The nanobody covered one face of a β-sheet in the HalOD1 output domain-containing protein from Halomicroarcula marina, together with the loops at its edge. Serines and a threonine made much of this surface low and polar, with exposed tyrosine rings among them, aspartates toward one side and an arginine toward the other.

Target sequence: MATEDADAELSLPHPISGSWSPVTSPTVTLVETIAEAIGRETEAMPPLADAIDPDALDALLSRRYGENGDGLSVSFNYDGLRVTLDTDGYLYVQSRTGTDG

Starting nanobody: DVQLVESGGGVVQPGGSLRLSCVASGYTSDLYRMGWYRQAPGKEREKVAHINNEGNTLYADSAKGRFTISRDESKNTVYLQMNSLRPEDTAAYYCRARSGYDGASYWGQGTLVTVSS

In silico complex, binder last:
Amino acid sequence: MATEDADAELSLPHPISGSWSPVTSPTVTLVETIAEAIGRETEAMPPLADAIDPDALDALLSRRYGENGDGLSVSFNYDGLRVTLDTDGYLYVQSRTGTDG
Amino acid sequence: DVQLVESGGGVVQPGGSLRLSCVASGYTSDLYRMGWYRQAPGKEREKVAHINNEGNTLYADSAKGRFTISRDESKNTVYLQMNSLRPEDTAAYYCRARSGYDGASYWGQGTLVTVSS
């Protein structure tokens, strides 16, 4: 489904639930998952670095992957989307609903 | 906001079974995973099992092969079927749900499981 308007912010008709593992890294998994869902090539996605430091995010999540206890989550805006990743290997992406677009 | 109510705890002999239930209510549309944790007296709270909206599950080593997490069709209720219970499973069991918007956790009040002869 590669029908995106190049000027429009990213959006999703339905939220994505998915999983990441240290083998592929959380940031690569995130961008690939969104790109597939909206029908874009990963090279055509907005740079993740504009939203969050991808190397820092990868290191934080991968270092704590699968640890005992309550774990950690990170949530941030990525273009028109809201992203949550956690140290138990889950990811969740939805269209942003904040007041400052 | 989001409220979680656990049920199904009790006293059971070693080798027995229990089924825990957790019902989520309130603003549940942003929840992306639910799970069970437990805390025995004097110990840190530990993961038992969790499940996401796609049905992906993960179990702590102590639970594998004996416990099964599942959810109902509405996805607002999760269950923990606990078989072959052992005295070391004695703990307060807590349901946890997490928001996909900000990662916030909601916790139930807990249900007590006691495994003893």

All structures and binding effects described here were computed, and none should be taken as a laboratory result. Residues are numbered sequentially along each chain, without an antibody numbering scheme.

At the outset, the binder's CDR1 lay against the target's D86, D88, Y90 and Y92, and its CDR2 gathered around Y90. CDR3 made backbone hydrogen bonds to the target's S73, S75, R82 and T84, while framework residues met the loop from E67 to D70. Each step mutated the nanobody and was compared with the reference, the best design up to that point.

The first step, G to T at position 100 in CDR3, ranked far worse. The glycine backbone had hydrogen-bonded to the target's T84, and the variant could not be placed reliably on the target. Glycine allows a close approach and unusual backbone angles, either of which a branched threonine may have prevented.

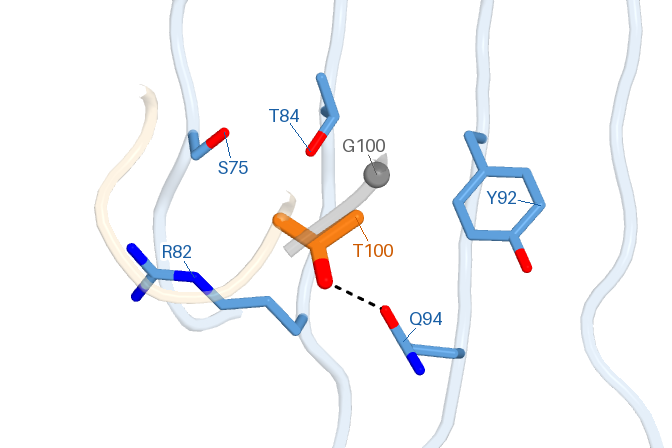
G to T at position 100 near the target's R82, T84 and Q94, with the old side chain gray, the new one orange and target residues blue. Throughout, dashed lines are the polar contacts of just the one model drawn; some don't hold up in repeat predictions, and the text doesn't count them.

D to Q at position 102, also in CDR3, was predicted to diminish binding sharply. The aspartate had only grazed the target's S73, S75, R82 and T84, yet the glutamine variant had no dependable binding mode. Such light contacts explain little, though the negative charge may have complemented R82 or helped shape the loop.

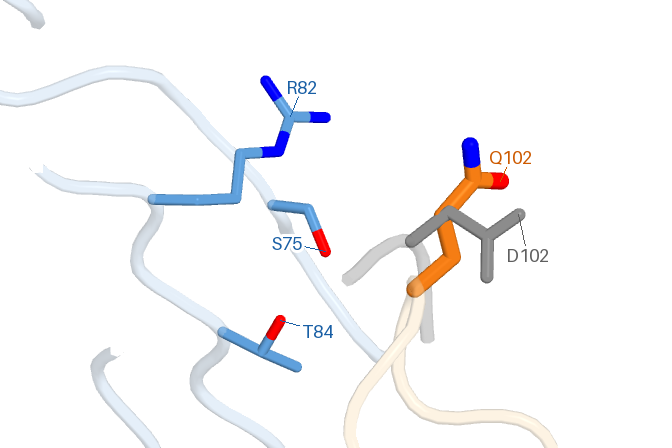
D to Q at position 102, beside the target's S75, R82 and T84.

In CDR2, H to W at position 50 underperformed badly in silico. Histidine had rested against the target's D88 and Y90 and hydrogen-bonded to the latter. With tryptophan the placement became uncertain, suggesting that the larger ring did not fit this space.

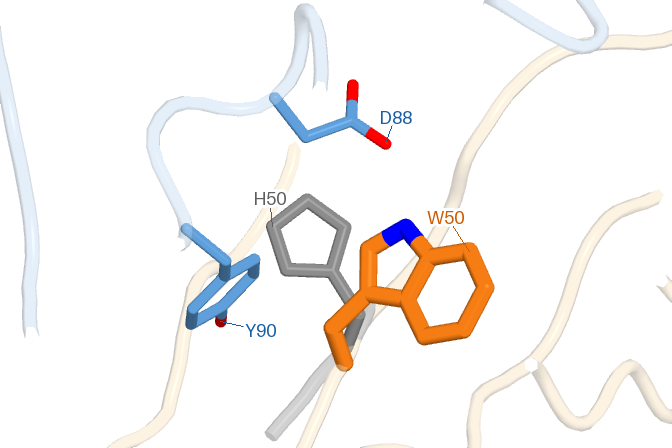
H to W at position 50, with the target's D88 and Y90.

The pairing of L to E at position 58 with Y to F at position 101 ranked worse. Residue 58, in CDR2, brushed the target's Y90 in either form. Phenylalanine kept the backbone hydrogen bond to the target's R82 but lost the tyrosine's packing against it. That loss, or an added negative charge near an acidic patch, could have been responsible.

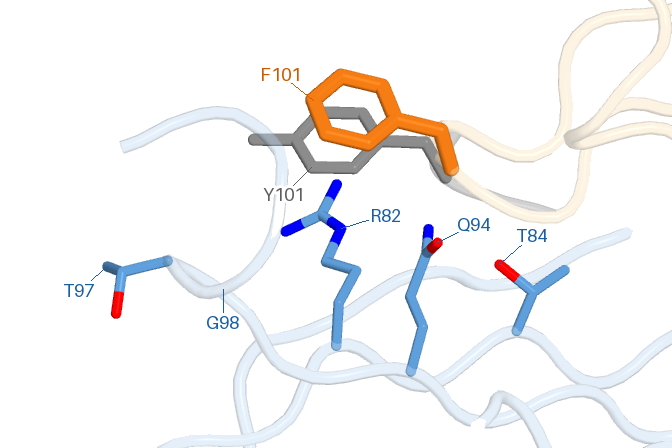
Y to F at position 101, near the target's R82, T84 and Q94.

N to S at position 52, made with R to E at position 98, was expected to reduce affinity. Serine still lay against the target's Y90, as asparagine had. In CDR3, however, an arginine that hydrogen-bonded to the target's S73 became a glutamate close to its D86, and the binder's Y32, R33 and K47 each lost a contact. Repulsion between the carboxylates was a plausible cause, although it was not tested separately.

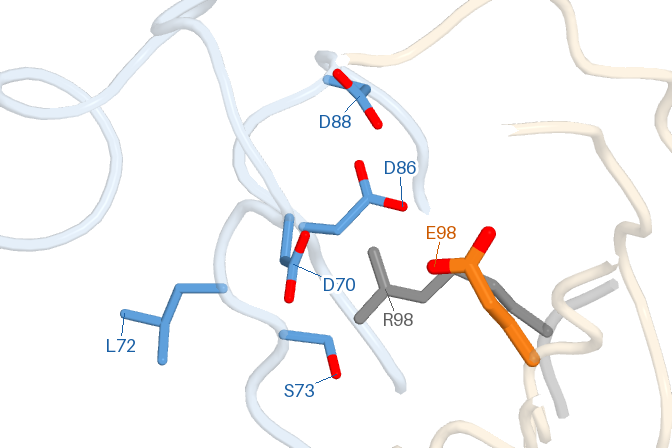
R to E at position 98, among the target's S73, D86 and D88.

With Y to V at position 32 in CDR1, the design was predicted to bind much worse. The tyrosine had spread across the target's T84, D86, Y90 and Y92 and hydrogen-bonded to D86. Valine has neither that reach nor a polar tip, which probably explains why no convincing complex emerged.

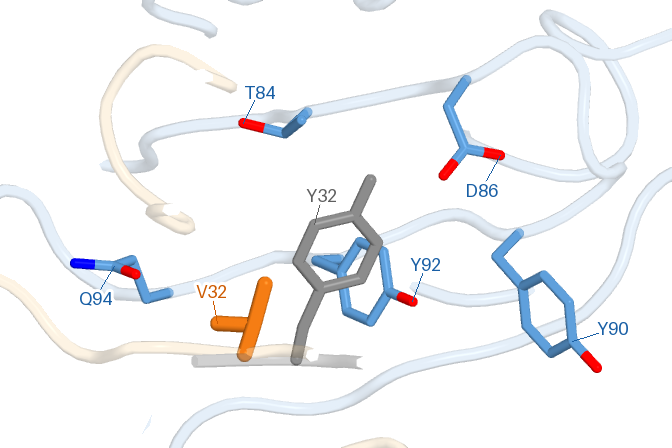
Y to V at position 32, with the target's T84, D86, Y90 and Y92.

A step combining R to H at position 96 and R to Y at position 98 ranked far worse. The first of these CDR3 arginines had lain against the target's D70 and bonded to its backbone, while the second had bonded to S73. The variant's position on the target was unresolved. Both mutations removed positive charge facing an acidic region, but their shares of the loss were unknown.

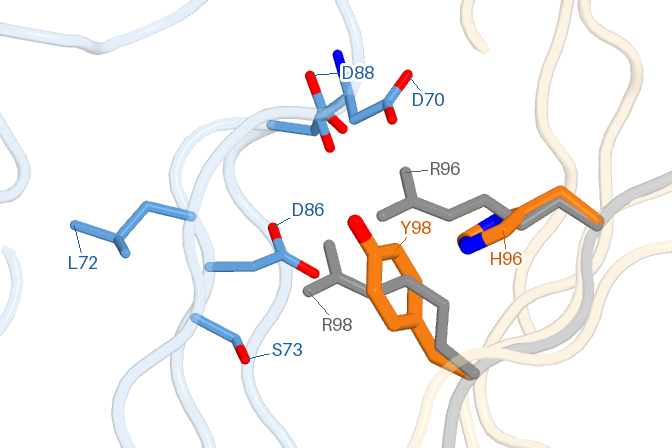
R to H at position 96 and R to Y at position 98, laid onto the earlier pose near the target's D70, S73 and D86.

Y to W at position 101 was predicted to boost binding. Tryptophan preserved both the backbone hydrogen bond and the packing with the target's R82, and also reached its Q94 and R96. A broad aromatic ring suits the long, flat-ended side chains of arginine and glutamine, which may have helped in this design. The variant became the reference.

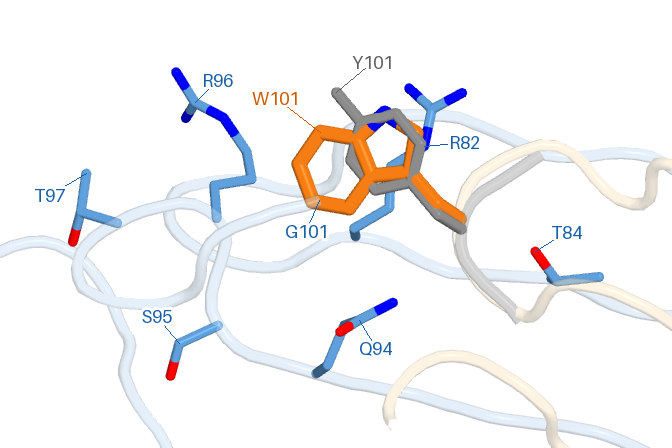
Y to W at position 101, beside the target's R82, Q94 and R96.

N to T at position 56, together with R to E at position 96, outperformed that reference in silico. In CDR2, asparagine had merely skimmed the target's S19 and Y90, whereas threonine settled against Y90 with a backbone hydrogen bond. The binder's E96 gave up the arginine's hold on the target's D70, but its Y37 now packed there and its R98 bonded to the D70 backbone. The binder's H50 also gained a backbone bond to Y90. Closer seating around Y90 may have outweighed the lost arginine, though neither mutation could be credited alone. Both were carried forward.

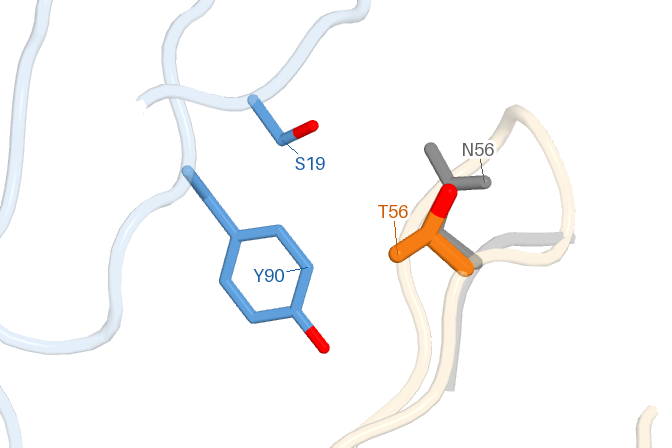
N to T at position 56, with the target's S19 and Y90.

S to D at position 29 and E to F at position 54 were together expected to reduce affinity greatly. In CDR1, the serine's faint contacts with the target's Y92 and G101 disappeared. In CDR2, the glutamate had hovered by the target's S17 and G18, but phenylalanine lay against W20, S21, P22 and D88, and the binder's Y37 left D70. The new ring may have found its partners at the expense of the existing fit.

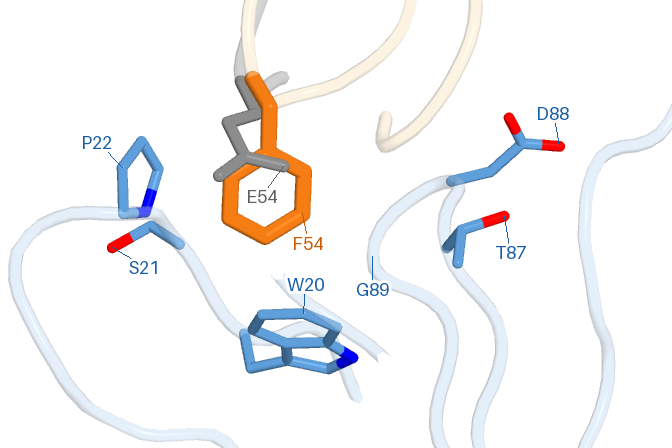
E to F at position 54 near the target's W20, S21, P22 and D88, with the old binder laid onto the new pose.

Combining D to T at position 30 with D to Q at position 102 gave a design that ranked far worse. The aspartates had lightly touched the target, one at Y92 and the other at S75, R82 and T84, and neither replacement kept a lasting contact. The nanobody shifted, losing its R33 packing on D88, its T56 bond to Y90 and its R98 bond to S73. Since Q102 had already been costly alone, it was the likelier cause.

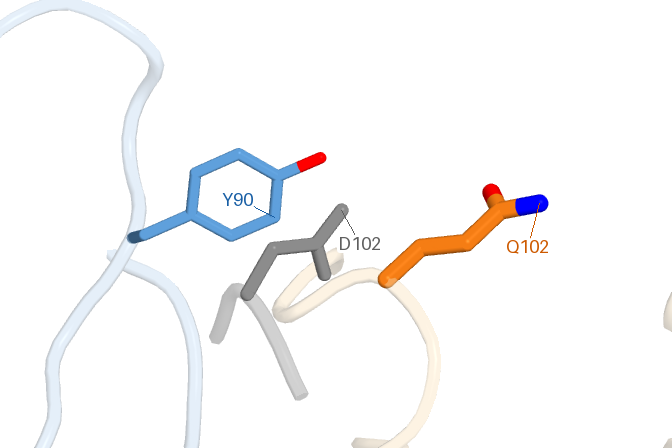
D to Q at position 102 and the target's Y90, with the old binder laid onto the new pose.

R to V at position 33, accompanied by S to D at position 99, was expected to enhance affinity. The CDR1 arginine had formed salt bridges with the target's D86 and D88, and valine kept only the packing on Y90. Residue 99, in CDR3, stayed at the fringe of the target's T84. The binder's R98 released D70 and S73 and now paired with D88 as well as D86, while its K47 gained packing on D88 and a backbone bond to N68. The binder's Y32 lost touch with Y90. Removing one arginine may have let another serve the acidic pair, though the two mutations were not separated. This design became the reference.

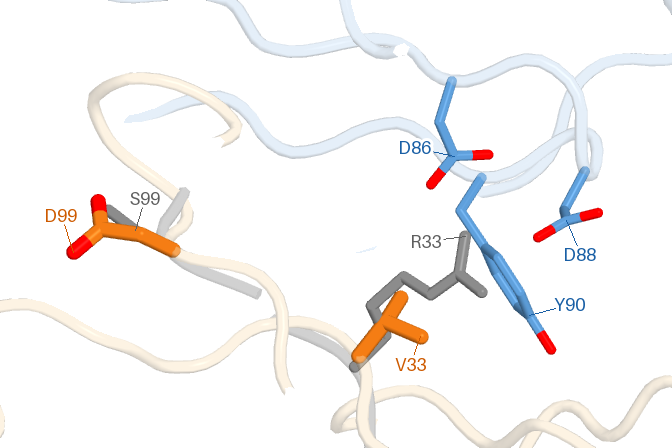
R to V at position 33 and S to D at position 99, with the target's D86, D88 and Y90.

Y to Q at position 32 was predicted to weaken binding severely. Tyrosine had covered the target's T84 and Y92 and bonded to D86, and the glutamine variant yielded no trustworthy complex. Because glutamine can also donate hydrogen bonds, polarity without the ring appeared insufficient.

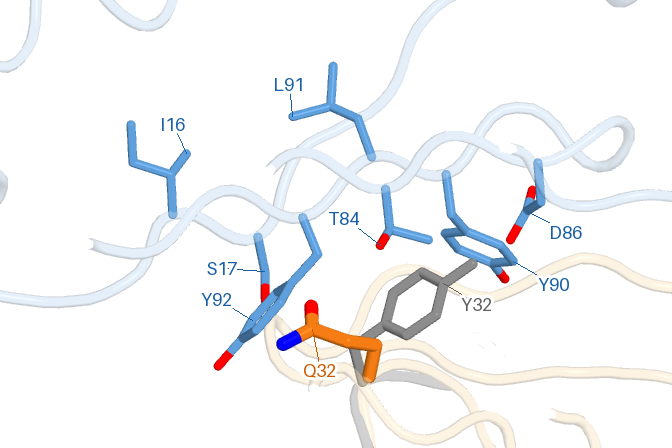
Y to Q at position 32, laid onto the earlier pose near the target's T84, D86 and Y92.

Y to M at position 32, joined by E to Y at position 54, fell far below the reference in silico. Methionine maintained none of the tyrosine's contacts, and Y54 lost the glutamate's packing on the target's S17. The framework's Y37 and R45 also let go of the target's D70, and K47 lost its backbone pairing with N68. The absent ring at position 32 could account for this, though Y54 may have contributed.

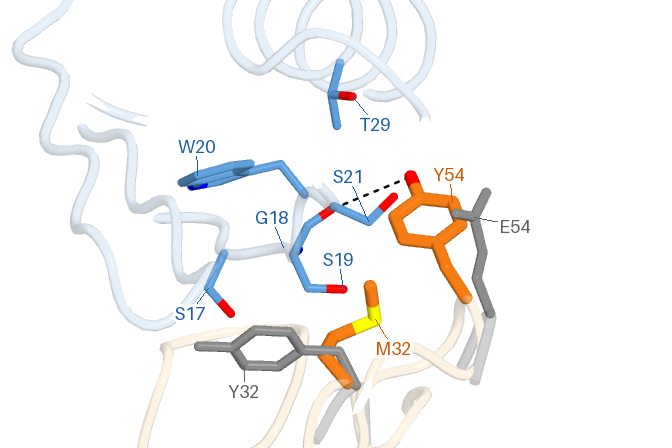
Y to M at position 32 and E to Y at position 54, with the target's S17 through S21 and the old binder laid onto the new pose.

A variant with I to R at position 51 and R to D at position 98 was predicted to bind far worse. The CDR2 isoleucine had been marginal to the target's Y90, while the binder's R98 had bridged D86 and D88. No reliable arrangement was found. Aspartate would oppose those charges, and arginine at position 51 might also have disturbed the nanobody's own packing.

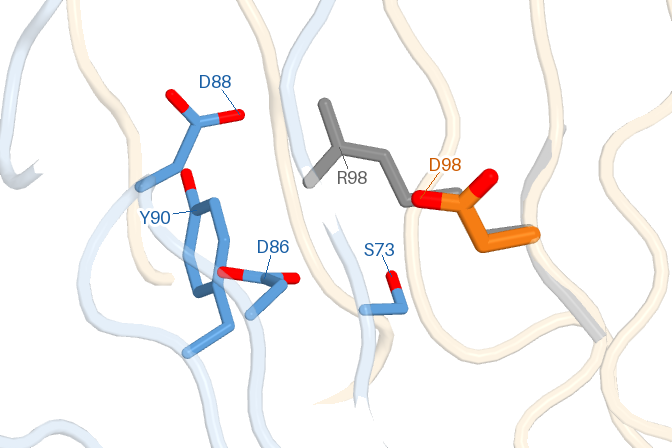
R to D at position 98, laid onto the earlier pose beside the target's D86 and D88.

Y to Q at position 32 with G to I at position 100 also ranked far worse. The tyrosine had engaged the target's T84, D86 and Y92, and the glycine backbone had bonded to T84 and Q94. The variant could not be docked with any certainty, in keeping with the earlier single mutations at both positions.

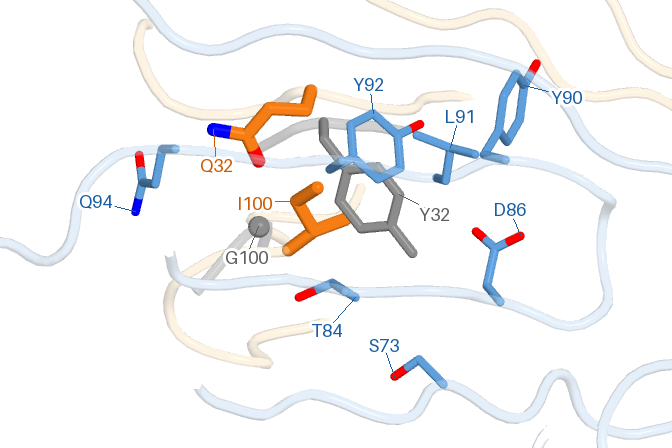
Y to Q at position 32 and G to I at position 100, near the target's T84, D86, Y92 and Q94.

W to F at position 101 left predicted binding about the same. Phenylalanine retained the backbone bond and packing with the target's R82 but fell short of its Q94 and R96, and the binder's G100 lost its bond to Q94. Those outer contacts thus seemed dispensable here, so they may not fully explain tryptophan's earlier gain. The reference kept W101.

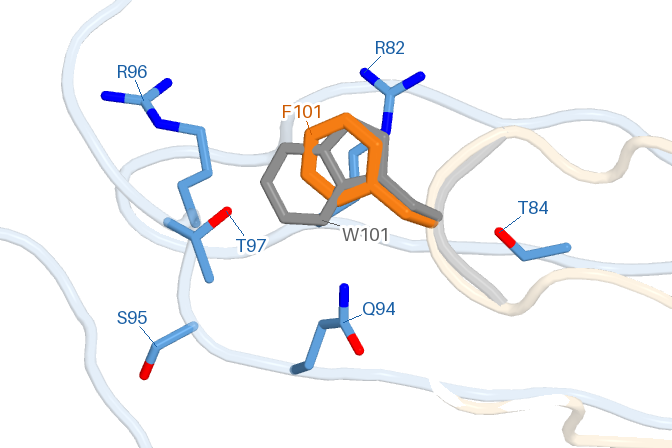
W to F at position 101, with the target's R82, Q94 and R96.

L to N at position 58 ranked level with the reference. Leucine had leaned on the target's D88, whereas asparagine hydrogen-bonded to the D88 backbone and, through its own backbone, to Y90. The polar bonds apparently just offset the lost packing, and leucine stayed.

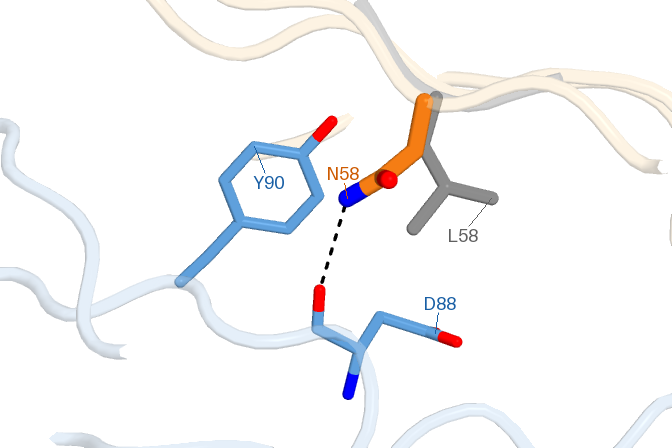
L to N at position 58, beside the target's D88 and Y90.

E to D at position 54, combined with R to S at position 98, underperformed by a wide margin in silico. The glutamate had rested on the target's S17, and the arginine had paired with D86 and D88. The variant had no well-defined place on the target. Losing the salt bridges seemed more serious than shortening an acidic side chain, but the pairing left this unproven.

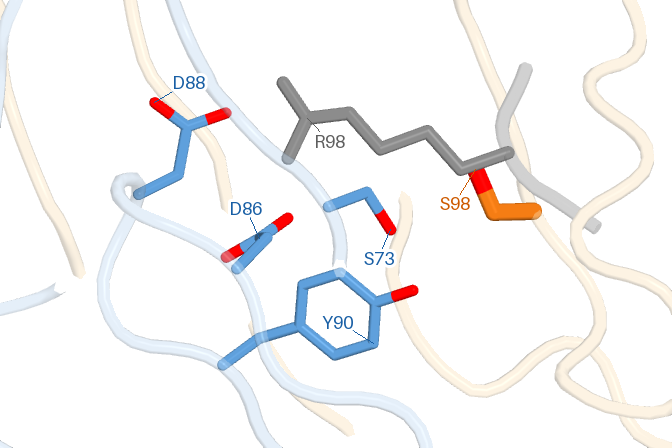
R to S at position 98, near the target's S73, D86 and D88.

The best design overall carried Y to W at position 101, N to T at position 56, R to E at position 96, R to V at position 33 and S to D at position 99. It ranked far better than the starting nanobody, and its interface was predicted with confidence.

Final nanobody: DVQLVESGGGVVQPGGSLRLSCVASGYTSDLYVMGWYRQAPGKEREKVAHINNEGTTLYADSAKGRFTISRDESKNTVYLQMNSLRPEDTAAYYCEARDGWDGASYWGQGTLVTVSS

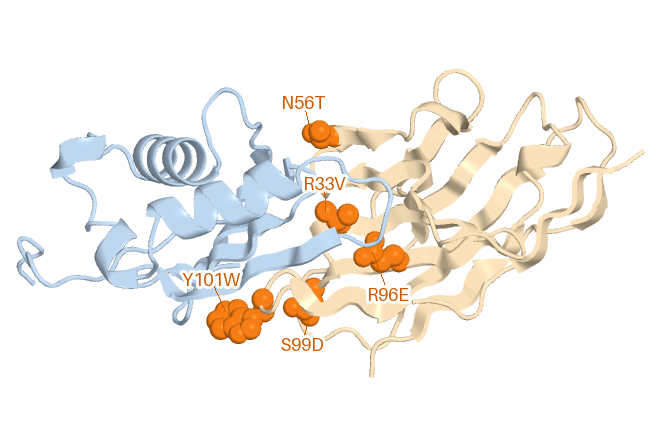
The whole final complex, with the target pale blue, the binder pale orange and the side chains that differ from the start as orange spheres.

The predictions favored a binder with tyrosine at position 32, its ring over the target's T84 and Y92 and its hydroxyl at D86. They favored arginine at position 98 facing the target's D86 and D88, although every replacement there came with a second mutation. Around the target's Y90, the preferred design placed modest side chains: V33, H50, N52 and T56. Along the sheet, CDR3 did best with glycine at position 100, an aromatic ring at position 101 against the target's R82, and aspartate at position 102. The framework's Y37, R45 and K47 held the target's loop from E67 to D70, and position 58 accepted either leucine or asparagine.

The predictions disfavored non-aromatic replacements at position 32, branched side chains at position 100, tryptophan at position 50 and glutamine at position 102. Less certainly, because they were tried only in pairs, they argued against acidic residues at position 98 and aromatic ones at position 54. Positive charge seemed to matter for where it sat, since the best design had shed two arginines while keeping R98 at the target's acidic pair.